Q: The target is an LEA type 2 family protein: MTRRSAQILICLALLGSVSCAIRQARENLRNCEFDLEGLQLLGYSLSAVQLQVNVGIRNPNESEVVLDRMDFKVFAEGDEIGTGQNEGRTEIAPGQRAVVPLRVNATLGALGTALFRSLTAGGAIQLRVEGTAYIETILGELPVPFTIEEEALPKS

The starting minibinder is: SILDLIEEYAKDLDKEAAHAALGLVALFAAASGWKDFRDELKELVDEFDKLDDDDPEEYRKFFEKLKKLLKKIEKKYGGKDPKDLFDDFFKN

The two are predicted to dock like this:
């Protein structure tokens, strides 16, 4: 009975610690600073364009952020132009910055018309990335929704 | 060639194919310094937004307009490979 009471208290303390660690991991991702590093063409077909979007992520936290994977949608000028996922695990040490390559499958029509509208409106493209980041915790992957809004200027 | 790609898109006479073709022509026009054709292209973008999903004849007419515009642009500025156009636009 005394040993079982100690085991119960240890289990409750462990459950409390896990909940705090999960909340901290979520907060650590929310503290990260995201920026657009660049955009590269990987390939195209009749209707689709494959892009690599390089996203910079700065971890200002005192602990590591581990991004297991992510899935997302990309919007240009308010229209969904494509979707993508990153299956590569990224570890971002405290105070460090990493560049995460995101592969995007875009439709040629949405991309081309968005670029045309940007040129007629002054050359800036309003980009929005919405998705779910899966960060590593002691209980496995924690899904964390995210939104990144950036204004991008095409080089010409 | 870009004309060959437009002909391939035209086989389907639907909104998805028309959107891809318009996007390709828009990229070609942007990379080629197409200021003379900007208003004509804007009219096609606006027309695309109004196309009726249930009328293949509207899409056929739309594709013919796209092809005519592309021929005018190529006659004045020369043909371009789609990959080179995209690379030129997003270079570096």
């Amino acid at each position: 009975m005394t040993r079982r009471s100690a085991q119960i208290l240890i289990c409750l303390a462990l459950l409390g610690s896990v909940s705090c660690a999960i909340r901290q991991a979520r907060e650590n991702l929310r503290n990260c600073e995201f920026d657009l590093e660049g955009l590269q063409l990987l390939g195209y077909s009749l209707s689709a364009v494959q892009l690599q979007v390089n996203v910079g992520i700065r971890n200002p936290n005192e602990s590591e952020v581990v991004l297991d994977r992510m899935d997302f949608k990309v919007f240009a000028e308010g229209d969904e132009i494509g979707t993508g996922q990153n299956e590569g695990r990224t570890e971002i040490a405290p105070g460090q910055r990493a560049v995460v390559p995101l592969r995007v499958n875009a439709t040629l029509g949405a991309l081309g018309t968005a670029l045309f509208r940007s040129l007629t409106a002054g050359g800036a493209i309003q980009l929005r990335v919405e998705g779910t980041a899966y960060i590593e915790t002691i209980l496995g992957e924690l899904p964390v929704p995210f939104t990144i809004e950036e204004e991008a200027l095409p080089k010409s | 060639s870009i004309l060959d790609l437009i002909e391939e898109y035209a086989k389907d006479l639907d909104k998805e194919a028309a959107h891809a073709a318009l996007g390709l022509v828009a990229l070609f026009a942007a990379a080629s310094g197409w200021k003379d054709f900007r208003d004509e292209l804007k009219e096609l973008v606006d027309e695309f937004d109004k196309l009726d999903d249930d009328d293949p004849e509207e899409y056929r007419k739309f594709f013919e307009k796209l092809k005519k515009l592309l021929k005018k642009i190529e006659k004045k500025y020369g043909g371009k490979d789609p990959k080179d156009l995209f690379d030129d636009f997003f270079k570096n």

Every structure and effect here is predicted, and none is measured.

What happens when binder Ala26 is mutated to Ile?

A: The mutation is predicted to be beneficial and becomes the baseline. In helix 2, Ala26 only grazes target Gly112 and Phe116. Ile packs against both and Thr113, probably filling space beside the target helix. Binder Trp34 also gains contact with target Thr120.

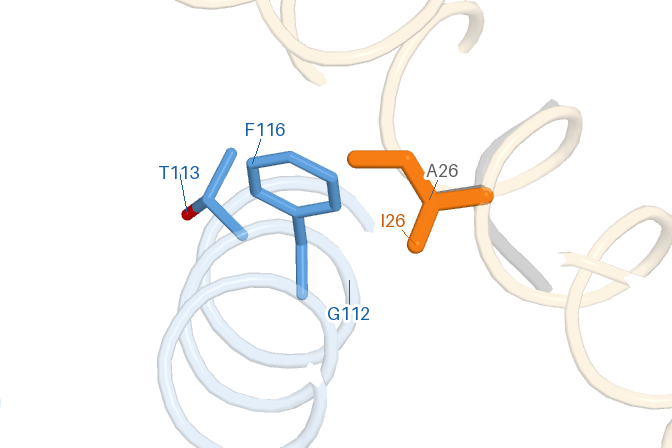
Ala26 to Ile, with the old side chain gray, the new one orange, and target Gly112, Thr113 and Phe116 blue. These views use one predicted model apiece and draw its polar contacts as dashes; the description keeps to bonds found in a majority of the models.

Q: What about Ile26 to Glu with Phe86 to Ile?

A: This pair is predicted to be deleterious and is dropped. Glu26 hydrogen-bonds to the backbone of target Thr113, but puts a charge against Phe116. In helix 5, Ile86 keeps target Tyr44 while losing Leu41 and Leu108. Either mutation could be responsible.

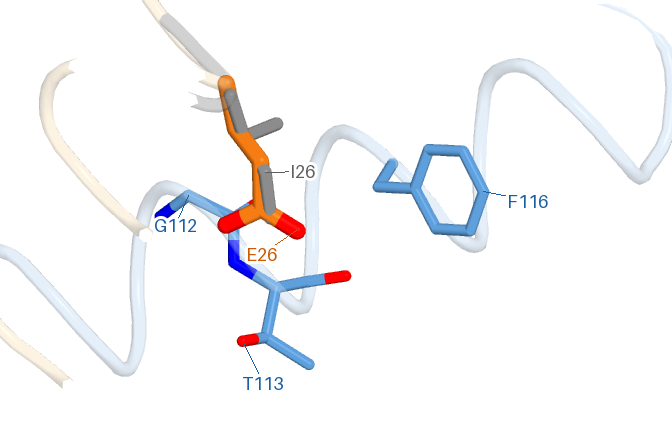
Ile26 to Glu beside target Gly112, Thr113 and Phe116.

Q: And Lys42 to Arg with Phe86 to Met?

A: The predicted effect is neutral, so the baseline stands. Arg42, in helix 3, rests more fully on target Phe116 and hydrogen-bonds to Thr120, while Met86 gives up target Leu41 and Leu108. A gain may be cancelling a loss.

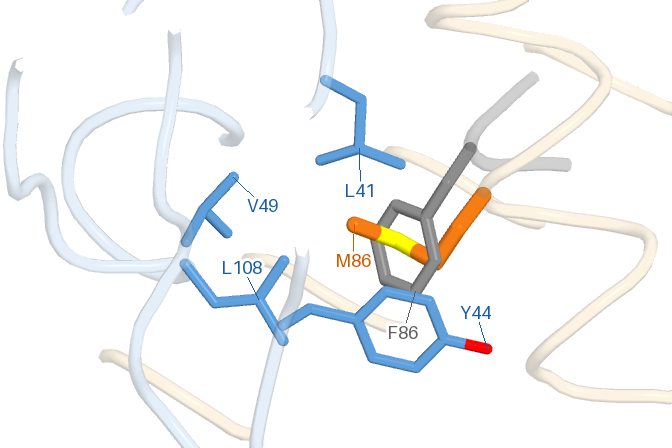
Phe86 to Met with target Leu41, Tyr44, Val49 and Leu108.

Q: How does His19 to Phe fare?

A: It is predicted to be neutral and is not kept. His19, in helix 2, hydrogen-bonds to target Thr113 and the Gly109 backbone. Phe loses those bonds but covers target Gly109 and Ala110, perhaps an even trade.

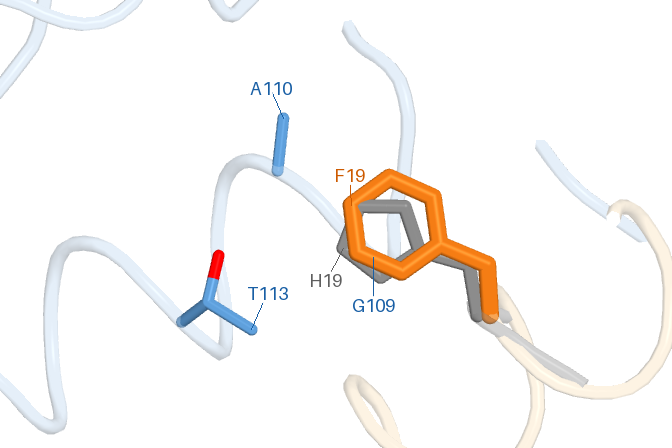
His19 to Phe near target Gly109, Ala110 and Thr113.

Q: What does Phe86 to Arg do?

A: The prediction is deleterious, so Phe stays. Its ring packs against target Leu41, Tyr44 and Leu108, whereas Arg only brushes Gln40 and Leu41. The binder shifts and gains hydrogen bonds elsewhere, but its Phe90 leaves target Leu51. This hydrophobic patch probably accommodates a charge poorly.

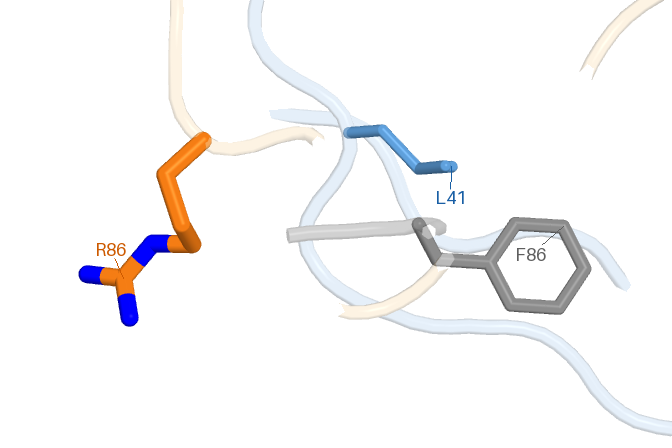
Phe86 to Arg by target Leu41, with the old binder laid onto the new pose.

Q: And Glu8 to Gln?

A: This step is predicted to be neutral, and the baseline holds. Contact between this helix 1 position and target Leu46 loosens, apparently at little cost.

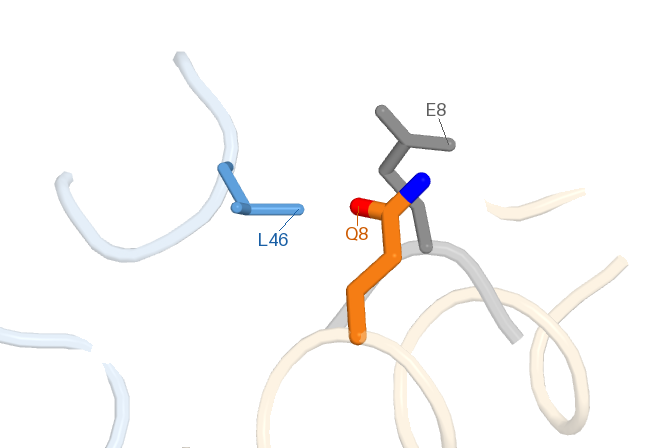
Glu8 to Gln beside target Leu46.

Q: What comes of Leu27 to Gln?

A: It is predicted to be deleterious and is discarded. Leu27, in helix 2, lightly touches target Leu108 and Leu115. Gln also skims Leu111 and Gly112 there, while binder Phe86 loses target Leu41. A polar amide probably sits poorly among these leucines.

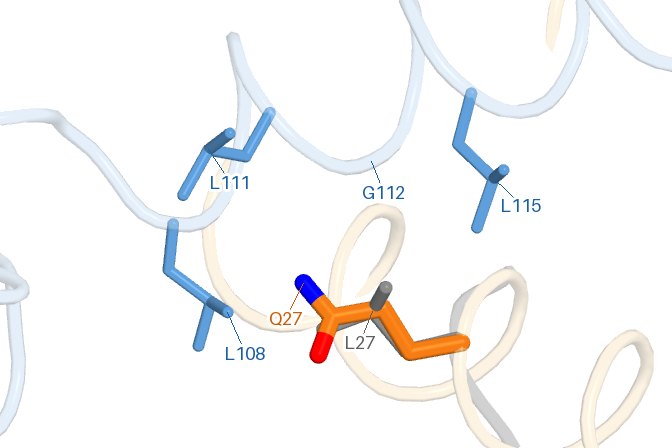
Leu27 to Gln with target Leu108, Leu111, Gly112 and Leu115.

Q: How about Pro82 to Lys?

A: The prediction is neutral, and Pro remains. Either residue at this helix 5 position lies against target Tyr44, so the carbon chain of Lys may stand in for the proline ring.

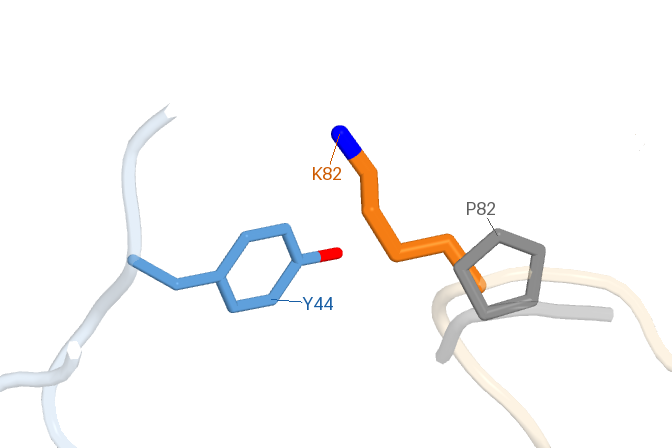
Pro82 to Lys next to target Tyr44.

Q: What if His19 to Lys, Trp34 to Asp and Phe86 to Trp come together?

A: Together they are predicted to be neutral, and none is kept. In a shifted pose, Trp86 packs against target Leu39, Gln40, Leu41 and Leu115, and hydrogen-bonds to the Leu39 backbone. However, Lys19 lacks the histidine's hydrogen bonds, and loop residue Asp34 loses target Leu119 and Thr120. These changes may offset one another.

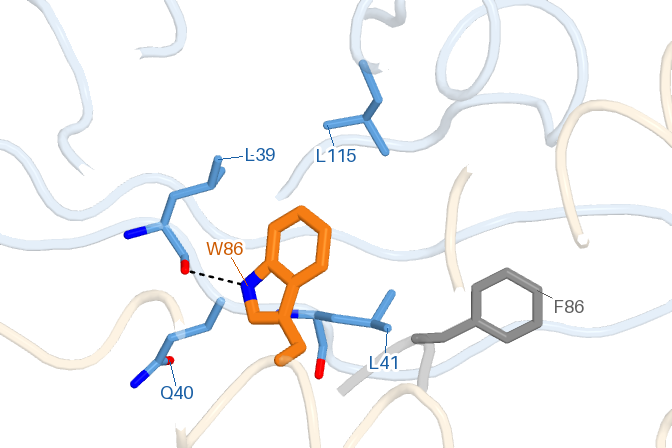
Phe86 to Trp with target Leu39, Gln40, Leu41 and Leu115, the old binder overlaid on the new pose.

Q: And Ala20 to Ile with Asn92 to Asp?

A: This step is predicted to be strongly deleterious and is rejected. Position 20, in helix 2, meets target Ser47 either way, and terminal position 92 has no stable target contact in either form. Binder Phe90 loses target Leu51, but other contacts appear, including a salt bridge from binder Asp49 to target Arg117. The contacts do not explain so large a setback.

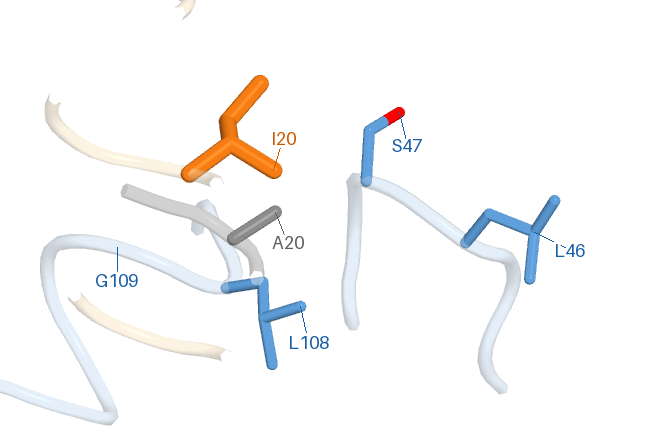
Ala20 to Ile near target Leu46, Ser47, Leu108 and Gly109.

Q: What does Glu8 to Asp change?

A: Its predicted effect is neutral, so Glu stays. Like Gln, the shorter Asp hardly reaches target Leu46, suggesting that this particular contact matters little.

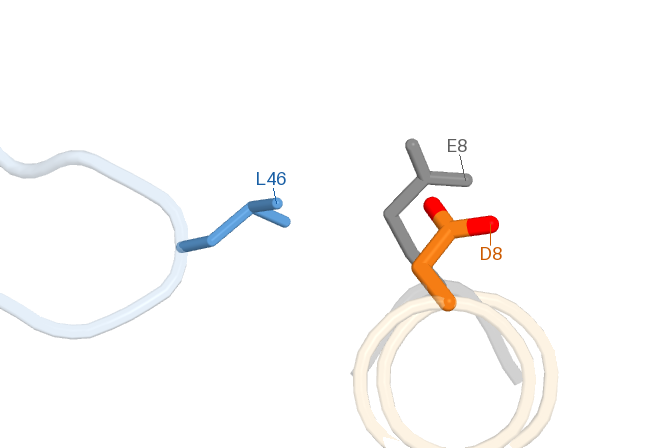
Glu8 to Asp beside target Leu46.

Q: How does Asp87 to Asn fare?

A: It is predicted to be beneficial and joins the baseline. Both residues, in helix 5, only graze target Leu41. Elsewhere, binder Phe90 gains target Val49, and binder Asn92 hydrogen-bonds to the backbone of target Leu39. Removing the charge may help this end of the binder settle against the target strand.

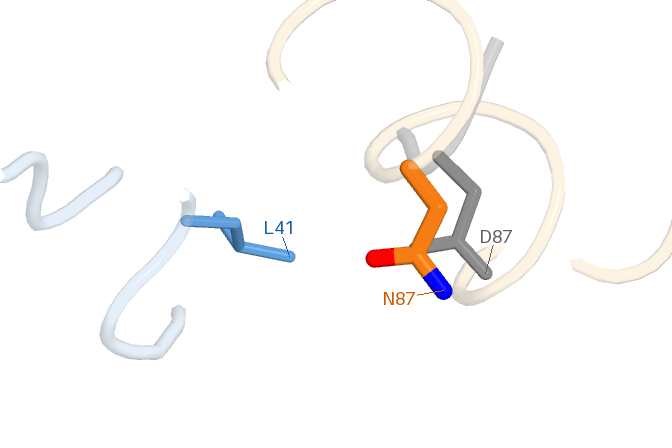
Asp87 to Asn next to target Leu41.

Q: What about Lys83 to Ile with Phe86 to Trp?

A: The pair is predicted to be neutral and is set aside. Lys83, in helix 5, only brushes target Tyr44, whereas Ile covers Leu41, Gly43 and Tyr44. Position 86 trades target Tyr44, Val49 and Leu108 for Leu41 and Leu111. Binder Phe90 loses target Val49, Leu51 and Leu111, possibly cancelling any gain.

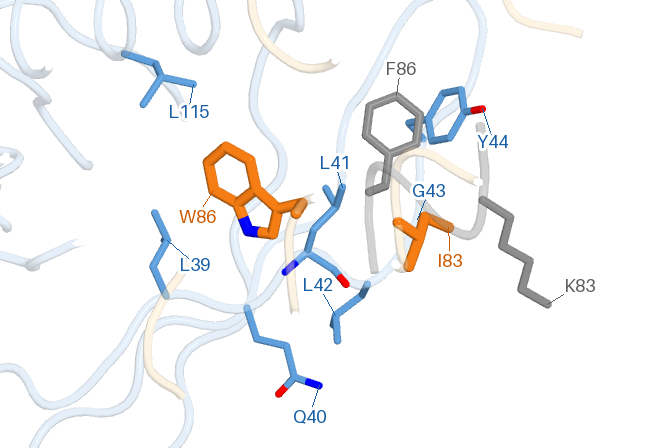
Lys83 to Ile and Phe86 to Trp with target Leu39 through Tyr44 and Leu115, the old binder overlaid on the new pose.

Q: And Phe86 to Trp with Phe89 to Arg?

A: This combination is predicted to be beneficial and becomes the baseline. The binder repositions, and Trp86 lies against target Leu39, Gln40, Leu41 and Leu115, hydrogen-bonding to the Leu39 backbone. Position 89, also in helix 5, leaves target Leu115 for Pro154 and forms hydrogen bonds with the Lys155 backbone, one through its own backbone. Binder Leu5 gains target Tyr44 and Leu46. Earlier steps containing Trp86 are neutral, so its partners seem to matter, but neither mutation is tested alone.

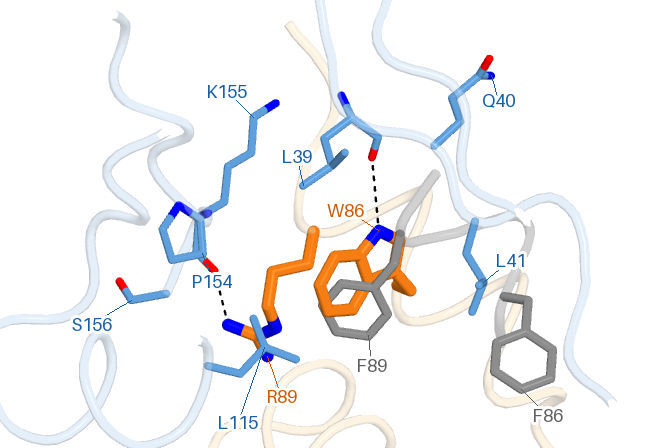
Phe86 to Trp and Phe89 to Arg with target Leu39 through Leu41, Leu115 and Pro154 through Ser156, the old binder overlaid on the new pose.

Q: What follows from Leu5 to Asn, Gly23 to Ser and Lys91 to Gly?

A: The three are predicted to be beneficial together and are carried forward. Asn5, in helix 1, keeps target Leu46 but releases Tyr44. Ser23, in helix 2, packs against target Leu108, which Gly scarcely reaches. Loop position 91 moves its light contact from target Lys155 to Gly38, Leu39, Gln40 and Asn54. Binder Trp86 gains target Ile125, and binder Phe90 forms a backbone-to-backbone hydrogen bond with target Leu39. A flexible Gly91 might permit this, though no single mutation can be credited.

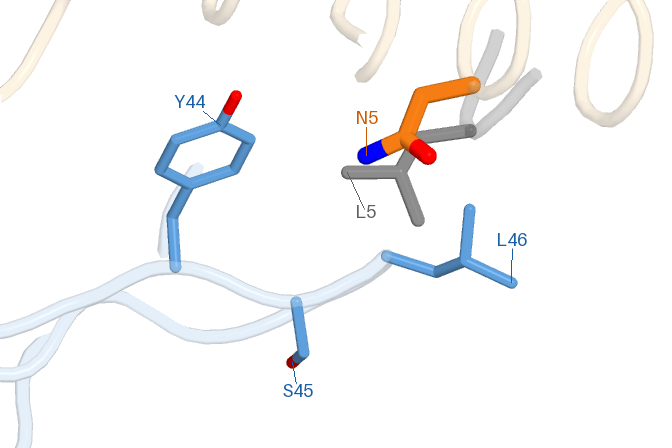
Leu5 to Asn near target Tyr44, Ser45 and Leu46.

Q: Which design is best overall?

A: The current baseline, which is predicted to be far better than the start and has a confidently modelled interface. It carries Asn5, Ser23, Ile26, Trp86, Asn87, Arg89 and Gly91: SILDNIEEYAKDLDKEAAHAALSLVILFAAASGWKDFRDELKELVDEFDKLDDDDPEEYRKFFEKLKKLLKKIEKKYGGKDPKDLWNDRFGN

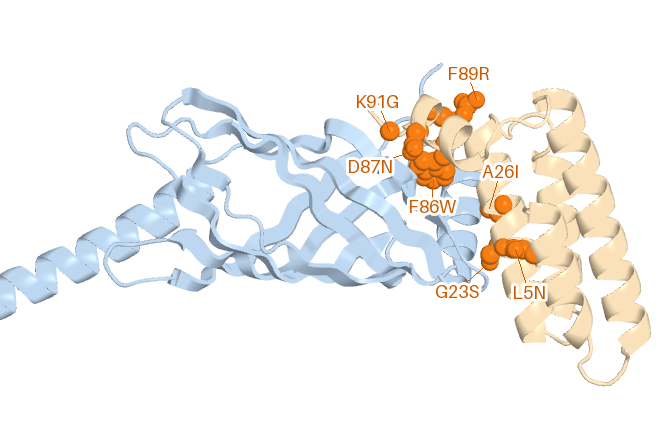
The whole final complex, with the target pale blue, the binder pale orange and side chains that differ from the start as orange spheres.

Q: What does this target want from a binder?

A: The predictions favor hydrophobic cover for the target's helical surface at Leu108, Leu115, Phe116 and Leu119. Binder Leu24, Ile26, Leu27, Trp34 and Val45 supply much of it, with direct support for Ile over Ala at 26 and Leu over Gln at 27.

Along target Leu39 to Leu41, they favor a large aromatic at binder position 86 and uncharged Asn over Asp at 87. Trp86 is favored together with Arg89, which reaches the backbone of target Lys155, while binder Phe90 adds packing and a backbone hydrogen bond. Binder Asn5, Ser23 and Gly91 are favored as a group, and positions 8, 19 and 82 tolerate the substitutions tried.

The predictions disfavor binder Arg86 and Gln27, which put charged or polar groups near target leucines. They also disfavor Glu26 paired with Ile86 and, most strongly, Ile20 paired with Asp92.